The target is a TRASH domain-containing protein from Bacteroidota, and the sequence here may be just one domain of it.

Target sequence: MRTNLAIASLMALSFAACDSSKPKETTPAPAATAIMPVDSTKSYDIALVNNKKDPACGMPVTAGIADTAHYKDKVLGFCGTECKNEFKKNPDALIAAAELK

Starting nanobody: DVQLVESGGGLVQPGGSLRLSCAASGFTSSIKSAGWFRQAPGKEREFIGAILNSSGSIFYAVSVKGRFTISRDNSKNTLYLQMNSLRPEDTAVYYCAADVRTTTTDDDQFYWGQGTLVTVSS

Predicted complex (target, then binder):
């Protein structure tokens, strides 16, 4: 996985540094800006969702999140849109399978 | 421990078909769900589909629905992916994966196979 080459701030760095390729500052500004580049980034960061597992298919979100939806004040990650649509048919019945964190 | 081994990958012409297998081995725990993912060079891993064992429900990514079919042979502990109407953009390493409830605690463990390469030549 290649992350965006966030401009690492620095730190003097200077170290062999120049390893500034490592995100220097993972100051994940709250991605409050949903202005993610429209570069069709279909993968979402696990930190953005409040569930451990896709409530429809059971796959853990660590396997990849391709879609999201809100449930009350939570954000849920899904493996794909079909899983999201299935969840939406009966969210209260499936929410326990999401294993909210 | 569970091991997942994919097989069946290879070179196929556009429009062709291929069936992948994922054999599970090791001591049996309850597999709660199992599925397929793929990763093309330079791309992020993409969900293909999964089966939830408790209900037998199967879910697919939009990009493959109608062309790919997941099935399972319980007598062989094997998950299959039947791929039809293959296109060059289906070229990728295909991985199976399974979420397994272990008997040691309430912890679930997620296992990946090593992958099998599918090349659709164009």
């Amino acid at each position: 996985m290649r992350t965006n080459l966030a401009i690492a701030s620095l730190m003097a760095l200077s170290f062999a540094a120049c390893d500034s390729s490592k995100p220097k500052e993972t100051t994940p500004a709250p991605a409050a800006t949903a202005i993610m580049p429209v570069d069709s980034t279909k993968s979402y960061d696990i930190a953005l969702v409040n569930n451990k597992k896709d409530p429809a298919c059971g796959m853990p979100v660590t396997a990849g999140i391709a879609d999201t939806a809100h449930y009350k004040d939570k954000v849920l990650g899904f493996c794909g849109t079909e899983c999201k649509n299935e969840f939406k048919k009966n969210p209260d019945a499936l929410i326990a399978a999401a294993e909210l964190k | 421990d569970v091991q997942l081994v994919e097989s069946g990958g290879g070179l196929v012409q556009p429009g062709g078909s291929l069936r992948l297998s994922c054999a599970a081995s090791g001591f049996t725990s309850s597999i709660k769900s199992a599925g397929w993912f793929r990763q093309a060079p330079g791309k992020e891993r993409e969900f293909i589909g999964a089966i939830l064992n408790s209900s037998g429900s199967i879910f697919y990514a939009v990009s493959v629905k109608g062309r790919f079919t997941i099935s399972r042979d319980n007598s062989k502990n094997t998950l299959y992916l039947q791929m039809n109407s293959l296109r060059p953009e289906d070229t990728a390493v295909y991985y199976c994966a399974a979420d397994v409830r272990t008997t040691t605690t309430d912890d679930d463990q997620f296992y990946w196979g090593q992958g099998t390469l599918v090349t659709v030549s164009s």

The site centres on a target loop carrying K53, A56, C57, G58, M59 and P60, together with target A63 and a patch formed by C79, E82, C83 and E86. Numbering is sequential along each chain and follows no antibody scheme. Every structure and effect on binding is a computational prediction, and none is measured.

## S33P/F110L

Binder S33 in CDR1 rests on target G58, while binder F110 in CDR3 covers target M59, P60 and A63. What does S33P/F110L do?

It is predicted to diminish binding sharply, and no reliable pose emerges. Proline may distort CDR1, but this mutant cannot separate the edits.

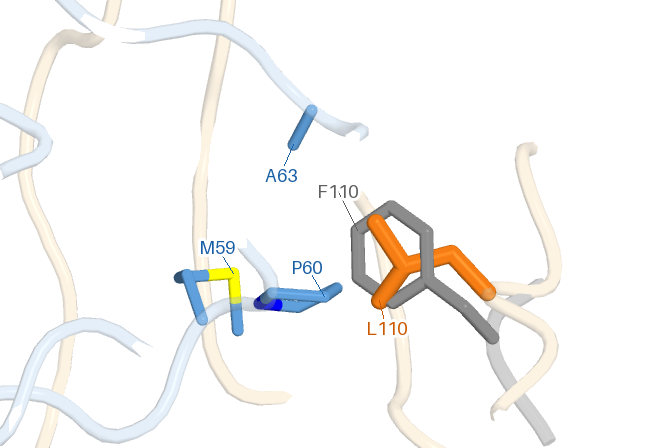
F110L is laid onto the earlier pose, with the old side chain gray, the new one orange and target M59, P60 and A63 blue. Here and below, any dashes link polar atoms that lie close in one sampled model; the description keeps to bonds found in a majority of the models.

## K32Y

Binder K32 in CDR1 forms a salt bridge with target E99 but lies near the positive target K53. How does K32Y fare?

Predicted binding is about unchanged, so lysine stays. The pose shifts and tyrosine finds no lasting partner. Losing an attraction and a repulsion together may even out.

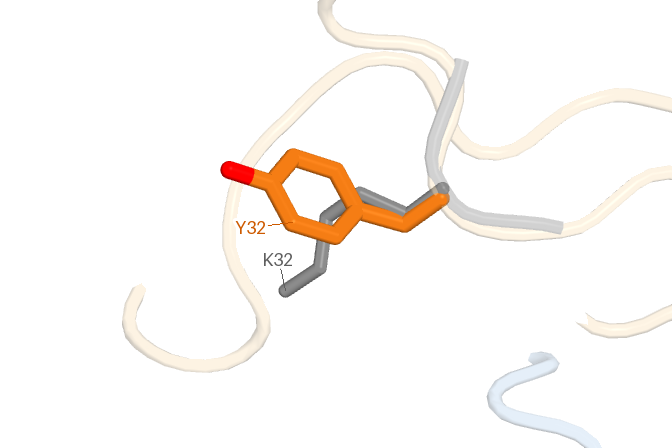
K32Y is overlaid in the new pose, with no target residue near enough to draw.

## L52F

Binder L52 in CDR2 only grazes target A56 and C57. What comes of L52F?

The edit is predicted to diminish binding. The ring reaches target C57, G58 and A97, but binder R45 loses its hydrogen bond to the backbone of target A63. Bulk here may cost a better fit elsewhere.

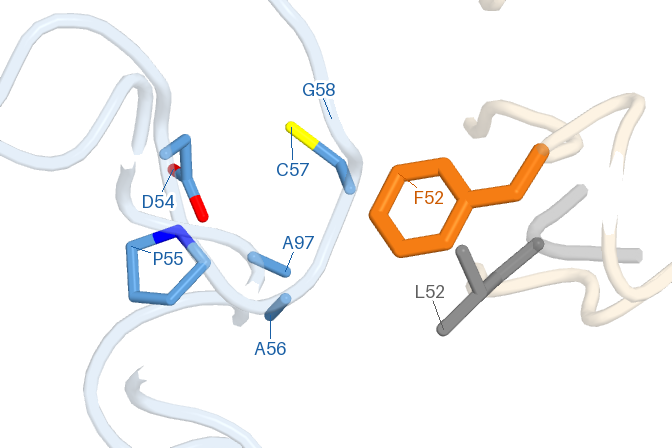
L52F appears beside target A56, C57, G58 and A97.

## D99T

Binder D99 in CDR3 makes a salt bridge with target K53 and lies against target P60. What happens with D99T?

Binding is predicted to hold level, and aspartate stays. In a shifted pose, threonine merely brushes target K53, G58, M59 and P60, suggesting that this salt bridge is dispensable.

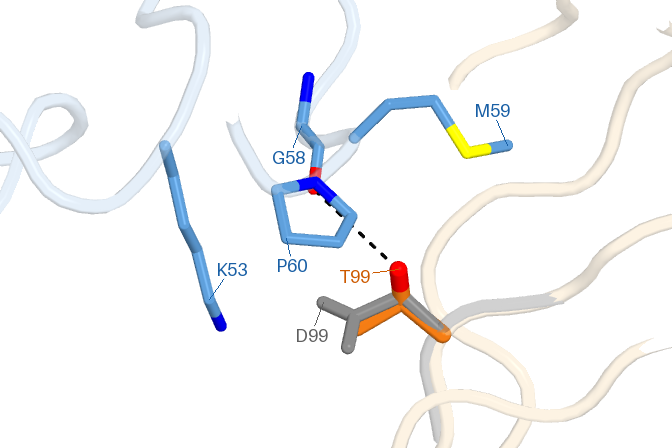
D99T is overlaid in the new pose near target K53, G58, M59 and P60.

## A50G/F59W

In the binder's CDR2, A50 touches target C57 and M59, and F59 touches target A56, C57, C83 and E86. What if A50G/F59W shrinks one and enlarges the other?

The pair is predicted to diminish binding greatly, and the binder cannot be placed with confidence. Glycine may loosen the strand, or tryptophan may crowd the patch.

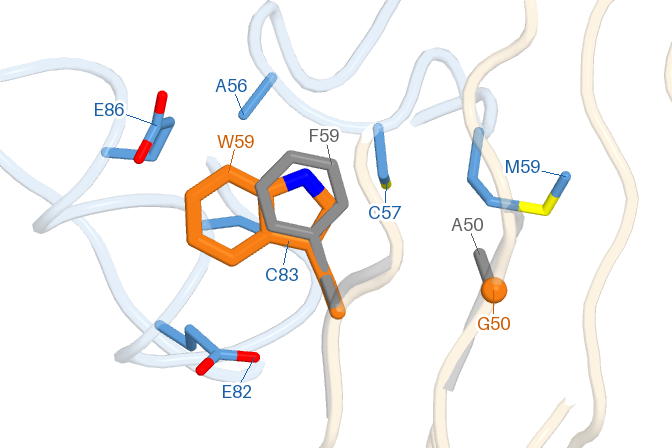
A50G/F59W is laid onto the earlier pose among target A56, C57, M59, E82, C83 and E86.

## D99N/F110L

Binder D99 meets target K53 and P60, and binder F110 meets target M59, P60 and A63. Where does D99N/F110L lead?

It leaves predicted binding much the same, and neither edit is kept. Asparagine hydrogen-bonds to the backbone of target G58 and retains P60, while leucine holds target P60 and A63. The new bond may offset the lost contacts.

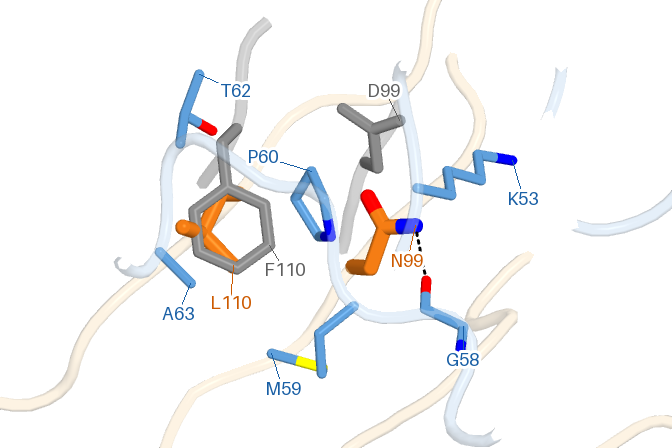
D99N/F110L appears with target K53, G58, M59, P60 and A63.

## D99E

Binder D99 pairs with target K53 and leans on P60. What of D99E, with the same charge on a longer chain?

This mutant is predicted to diminish binding. Glutamate keeps the salt bridge, but the pose moves and its contact with target P60 disappears. The extra length probably fits poorly.

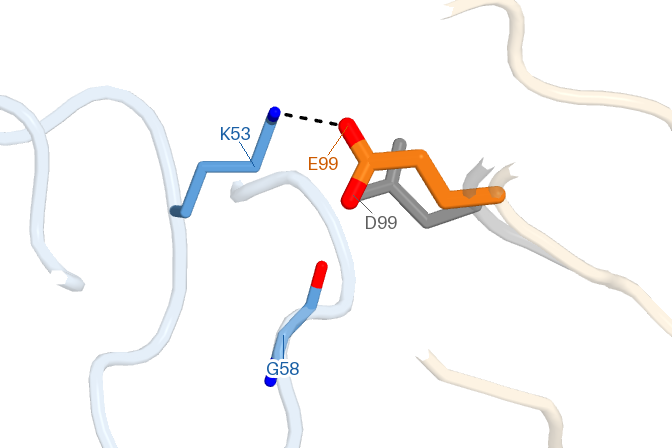
D99E is overlaid in the new pose beside target K53 and G58.

## F110N

Binder F110 lies across target M59, P60 and A63. How does the interface respond to F110N?

The change is predicted to diminish binding severely, leaving no dependable pose. A small polar amide is probably a poor cover for this nonpolar surface.

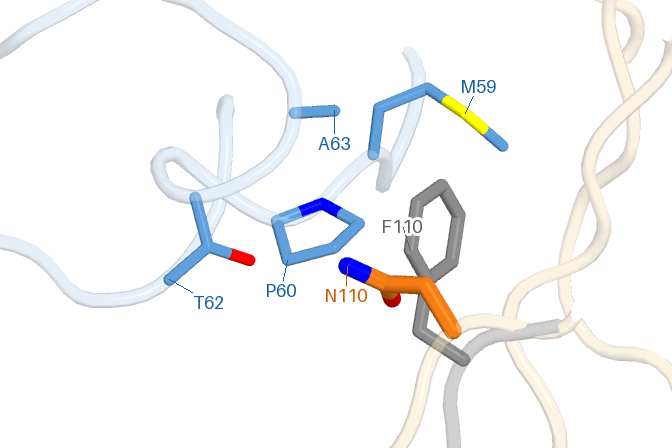
F110N is laid onto the earlier pose by target M59, P60, T62 and A63.

## F59M

The ring of binder F59 sits against target A56, C57, C83 and E86. What follows from F59M?

It is predicted to boost binding and becomes the running best. Methionine keeps those partners and adds target E82, although the pose shifts and binder A50 leaves target C57. A flexible chain may follow this cysteine-containing surface better than a rigid ring.

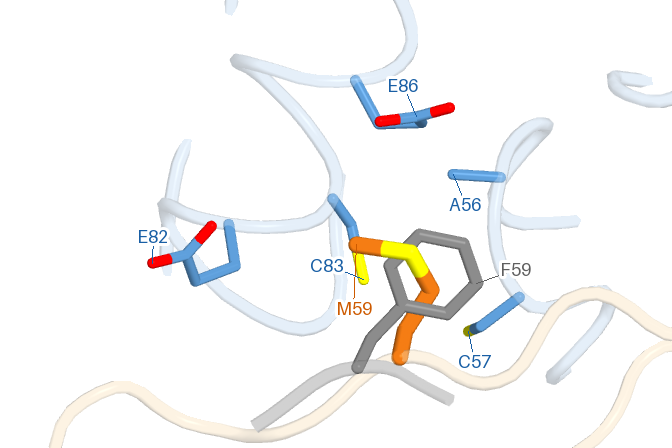
F59M appears among target A56, C57, E82, C83 and E86.

## S33V/L52R

Binder S33 now hydrogen-bonds to the backbone of target G58, and binder L52 touches target C57. What should we expect of S33V/L52R?

Predicted binding scarcely changes, and the pair is dropped. In a shifted pose, valine contacts target G58 and M59, and arginine hydrogen-bonds to the backbone of target P55 and A56. The positions seem to trade polar and nonpolar roles evenly.

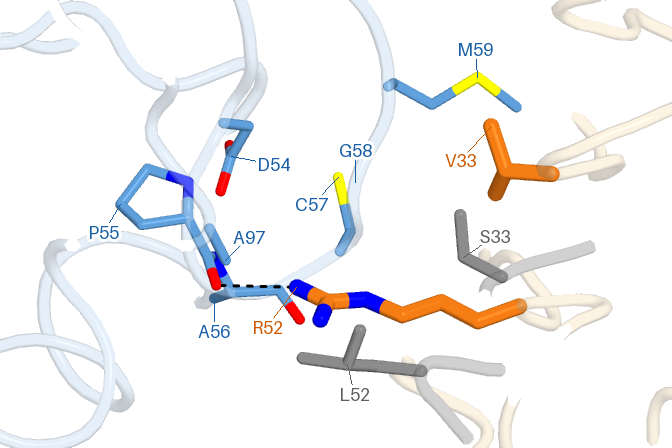
S33V/L52R appears along target P55, A56, C57, G58 and M59.

## D107E/F110L

Binder D107 in CDR3 has no stable partner, while binder F110 still covers target M59, P60 and A63. How does D107E/F110L compare?

Together the edits are predicted to boost binding, and both join F59M in the running best. Glutamate makes no lasting contact, leucine holds target P60 and A63, and binder A50 regains target C57 as the pose shifts. The binder may seat better, but neither edit can be credited alone.

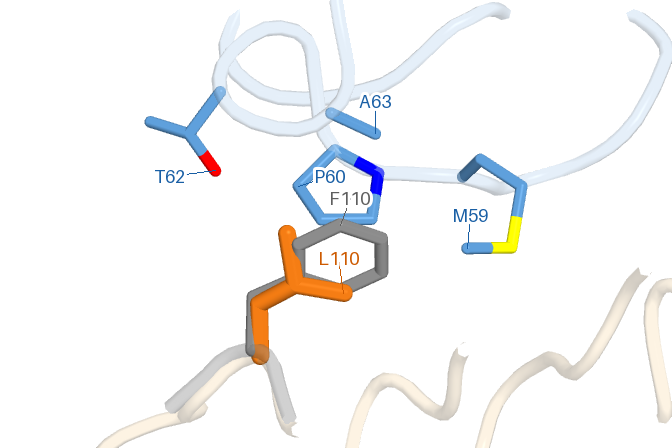
F110L is overlaid in the new pose by target M59, P60, T62 and A63.

## D99Y/Q109E

Binder D99 still engages target K53 and P60, whereas binder Q109 in CDR3 has no regular contact. What does D99Y/Q109E bring?

The combination is predicted to diminish binding. Tyrosine lies against target K53 and P60, glutamate stays free, and the pose shifts. Binder D108 also loses its salt bridge to target K53, so the bulky ring may disrupt charge pairing there.

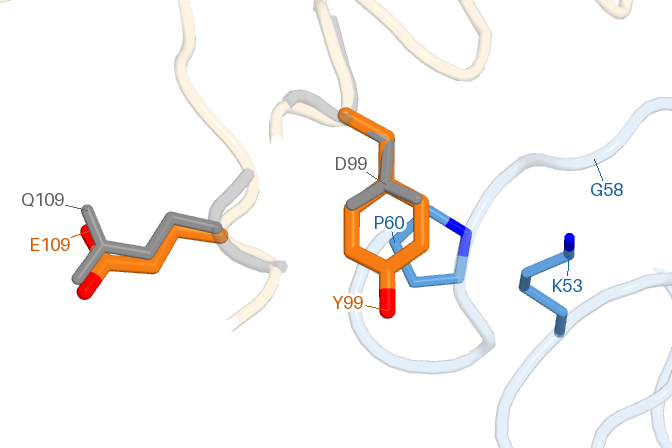
D99Y/Q109E is overlaid in the new pose near target K53, G58 and P60.

## L52F/D99E

Binder L52 now contacts target C57 and G58, and binder D99 holds target K53 and P60. How does L52F/D99E behave?

It is predicted to diminish binding steeply. Phenylalanine adds target A97 and glutamate keeps both partners, but binder K32 loses its salt bridge to target E99. The contacts hardly explain so large a drop, though each edit was unfavorable alone.

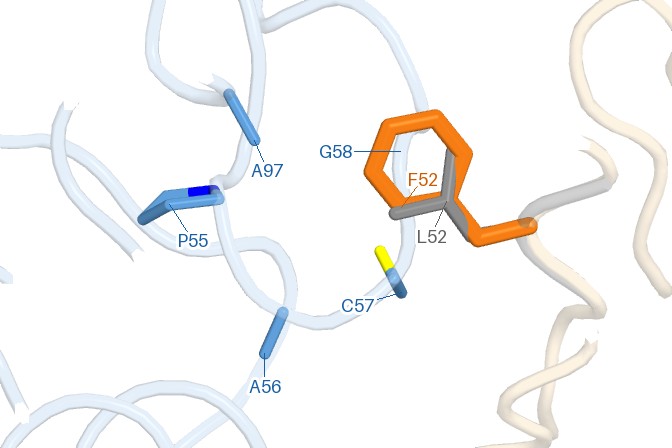
L52F is overlaid in the new pose beside target C57, G58 and A97.

## K32D/D99S

Binder K32 pairs with target E99, and binder D99 with target K53. What if K32D/D99S rearranges these charges?

The rearrangement is predicted to diminish binding. Binder D32 takes over target K53, and serine touches only target P60. The pose shifts, bringing binder R101 to target E99 but also near the like-charged K53. The new pairings apparently fail to replace the old.

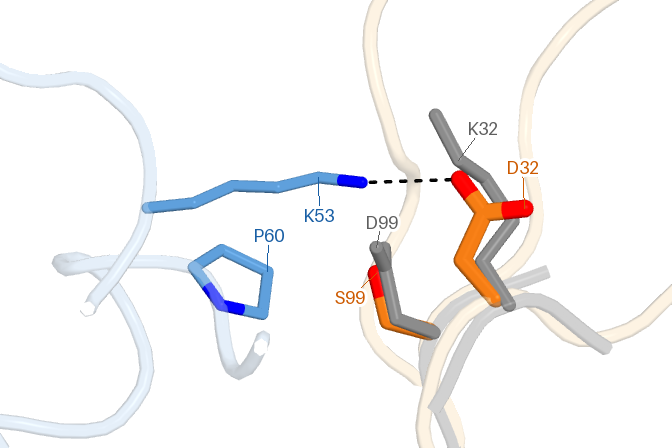
K32D/D99S is overlaid in the new pose with target K53 and P60.

## D99P

Take binder D99 again, set against target K53 and P60. What is the effect of D99P?

Proline is predicted to diminish binding heavily. It contacts target M59 and P60, but in the shifted pose binder K32, S33 and E44 lose their polar links to target E99, G58 and S43, respectively. A constrained backbone may reshape CDR3 and unsettle the wider interface.

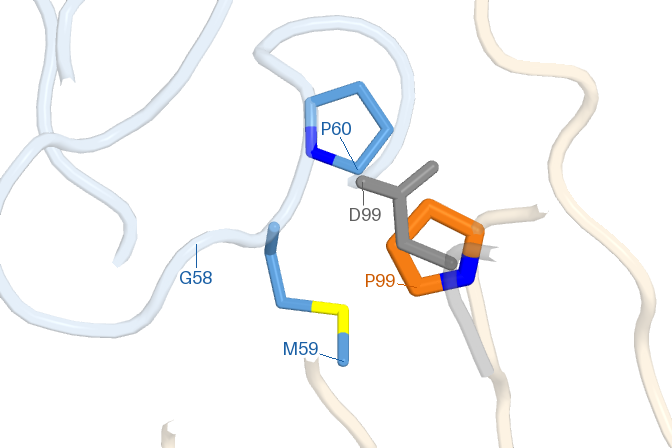
D99P is overlaid in the new pose near target G58, M59 and P60.

## Q109E

Binder Q109 has no persistent target contact. What does Q109E do alone?

Binding is predicted to stay about the same, so glutamine remains. The pose shifts, but glutamate finds no partner either. This points to tyrosine as the likely liability in D99Y/Q109E.

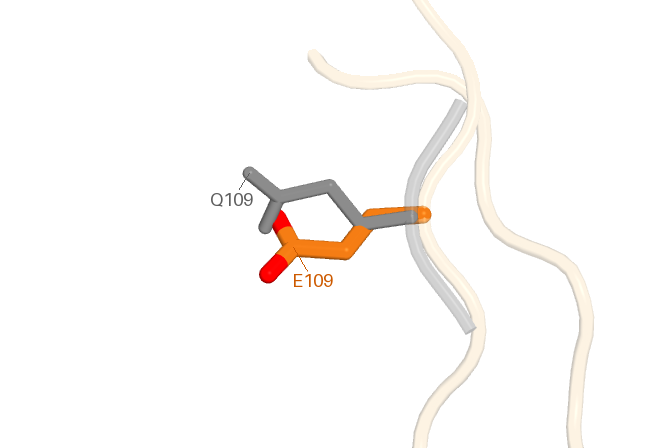
Q109E appears with no target residue close enough to draw.

## S33V

Binder S33 touches target G58 and hydrogen-bonds to its backbone. How does S33V fare by itself?

It makes little difference to predicted binding, and serine stays. Valine contacts target G58 and M59 in a shifted pose, and binder E44 loses its hydrogen bond to target S43. Added packing may balance the lost bonds.

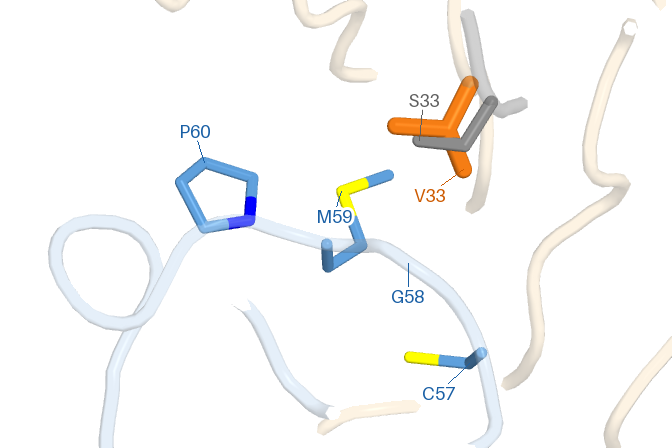
S33V appears beside target C57, G58, M59 and P60.

## What the target wants

The best design overall is F59M/D107E/F110L, which has a confidently modelled interface and is predicted to bind far better than the start.

Final sequence: DVQLVESGGGLVQPGGSLRLSCAASGFTSSIKSAGWFRQAPGKEREFIGAILNSSGSIMYAVSVKGRFTISRDNSKNTLYLQMNSLRPEDTAVYYCAADVRTTTTDEDQLYWGQGTLVTVSS

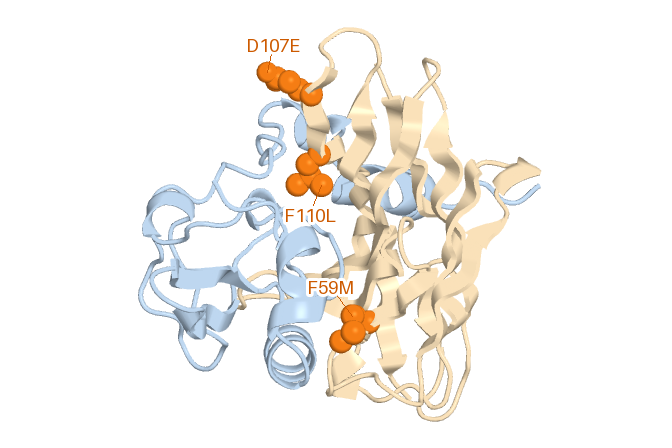
The final complex shows the target in pale blue, the binder in pale orange and the F59M/D107E/F110L side chains as orange spheres.

The predictions favor nonpolar cover on two patches. Against target A56, C57 and C83, binder position 59 does best with flexible methionine, supported by binder F47 and A50. Against target P60 and A63, binder position 110 calls for a hydrophobic residue such as leucine or phenylalanine, with framework F37 and W112 alongside.

Around these patches, binder D99 and D108 pair with target K53, binder K32 with target E99, and binder K65 with target E82. At binder position 99, fit appears to matter more than charge: compact aspartate or threonine serves, as does asparagine alongside F110L. Binder positions 32, 33 and 109 tolerate some change.

The predictions disfavor glutamate, proline and probably tyrosine at binder position 99, phenylalanine at 52 and asparagine at 110, as well as the pairs S33P/F110L, A50G/F59W and K32D/D99S.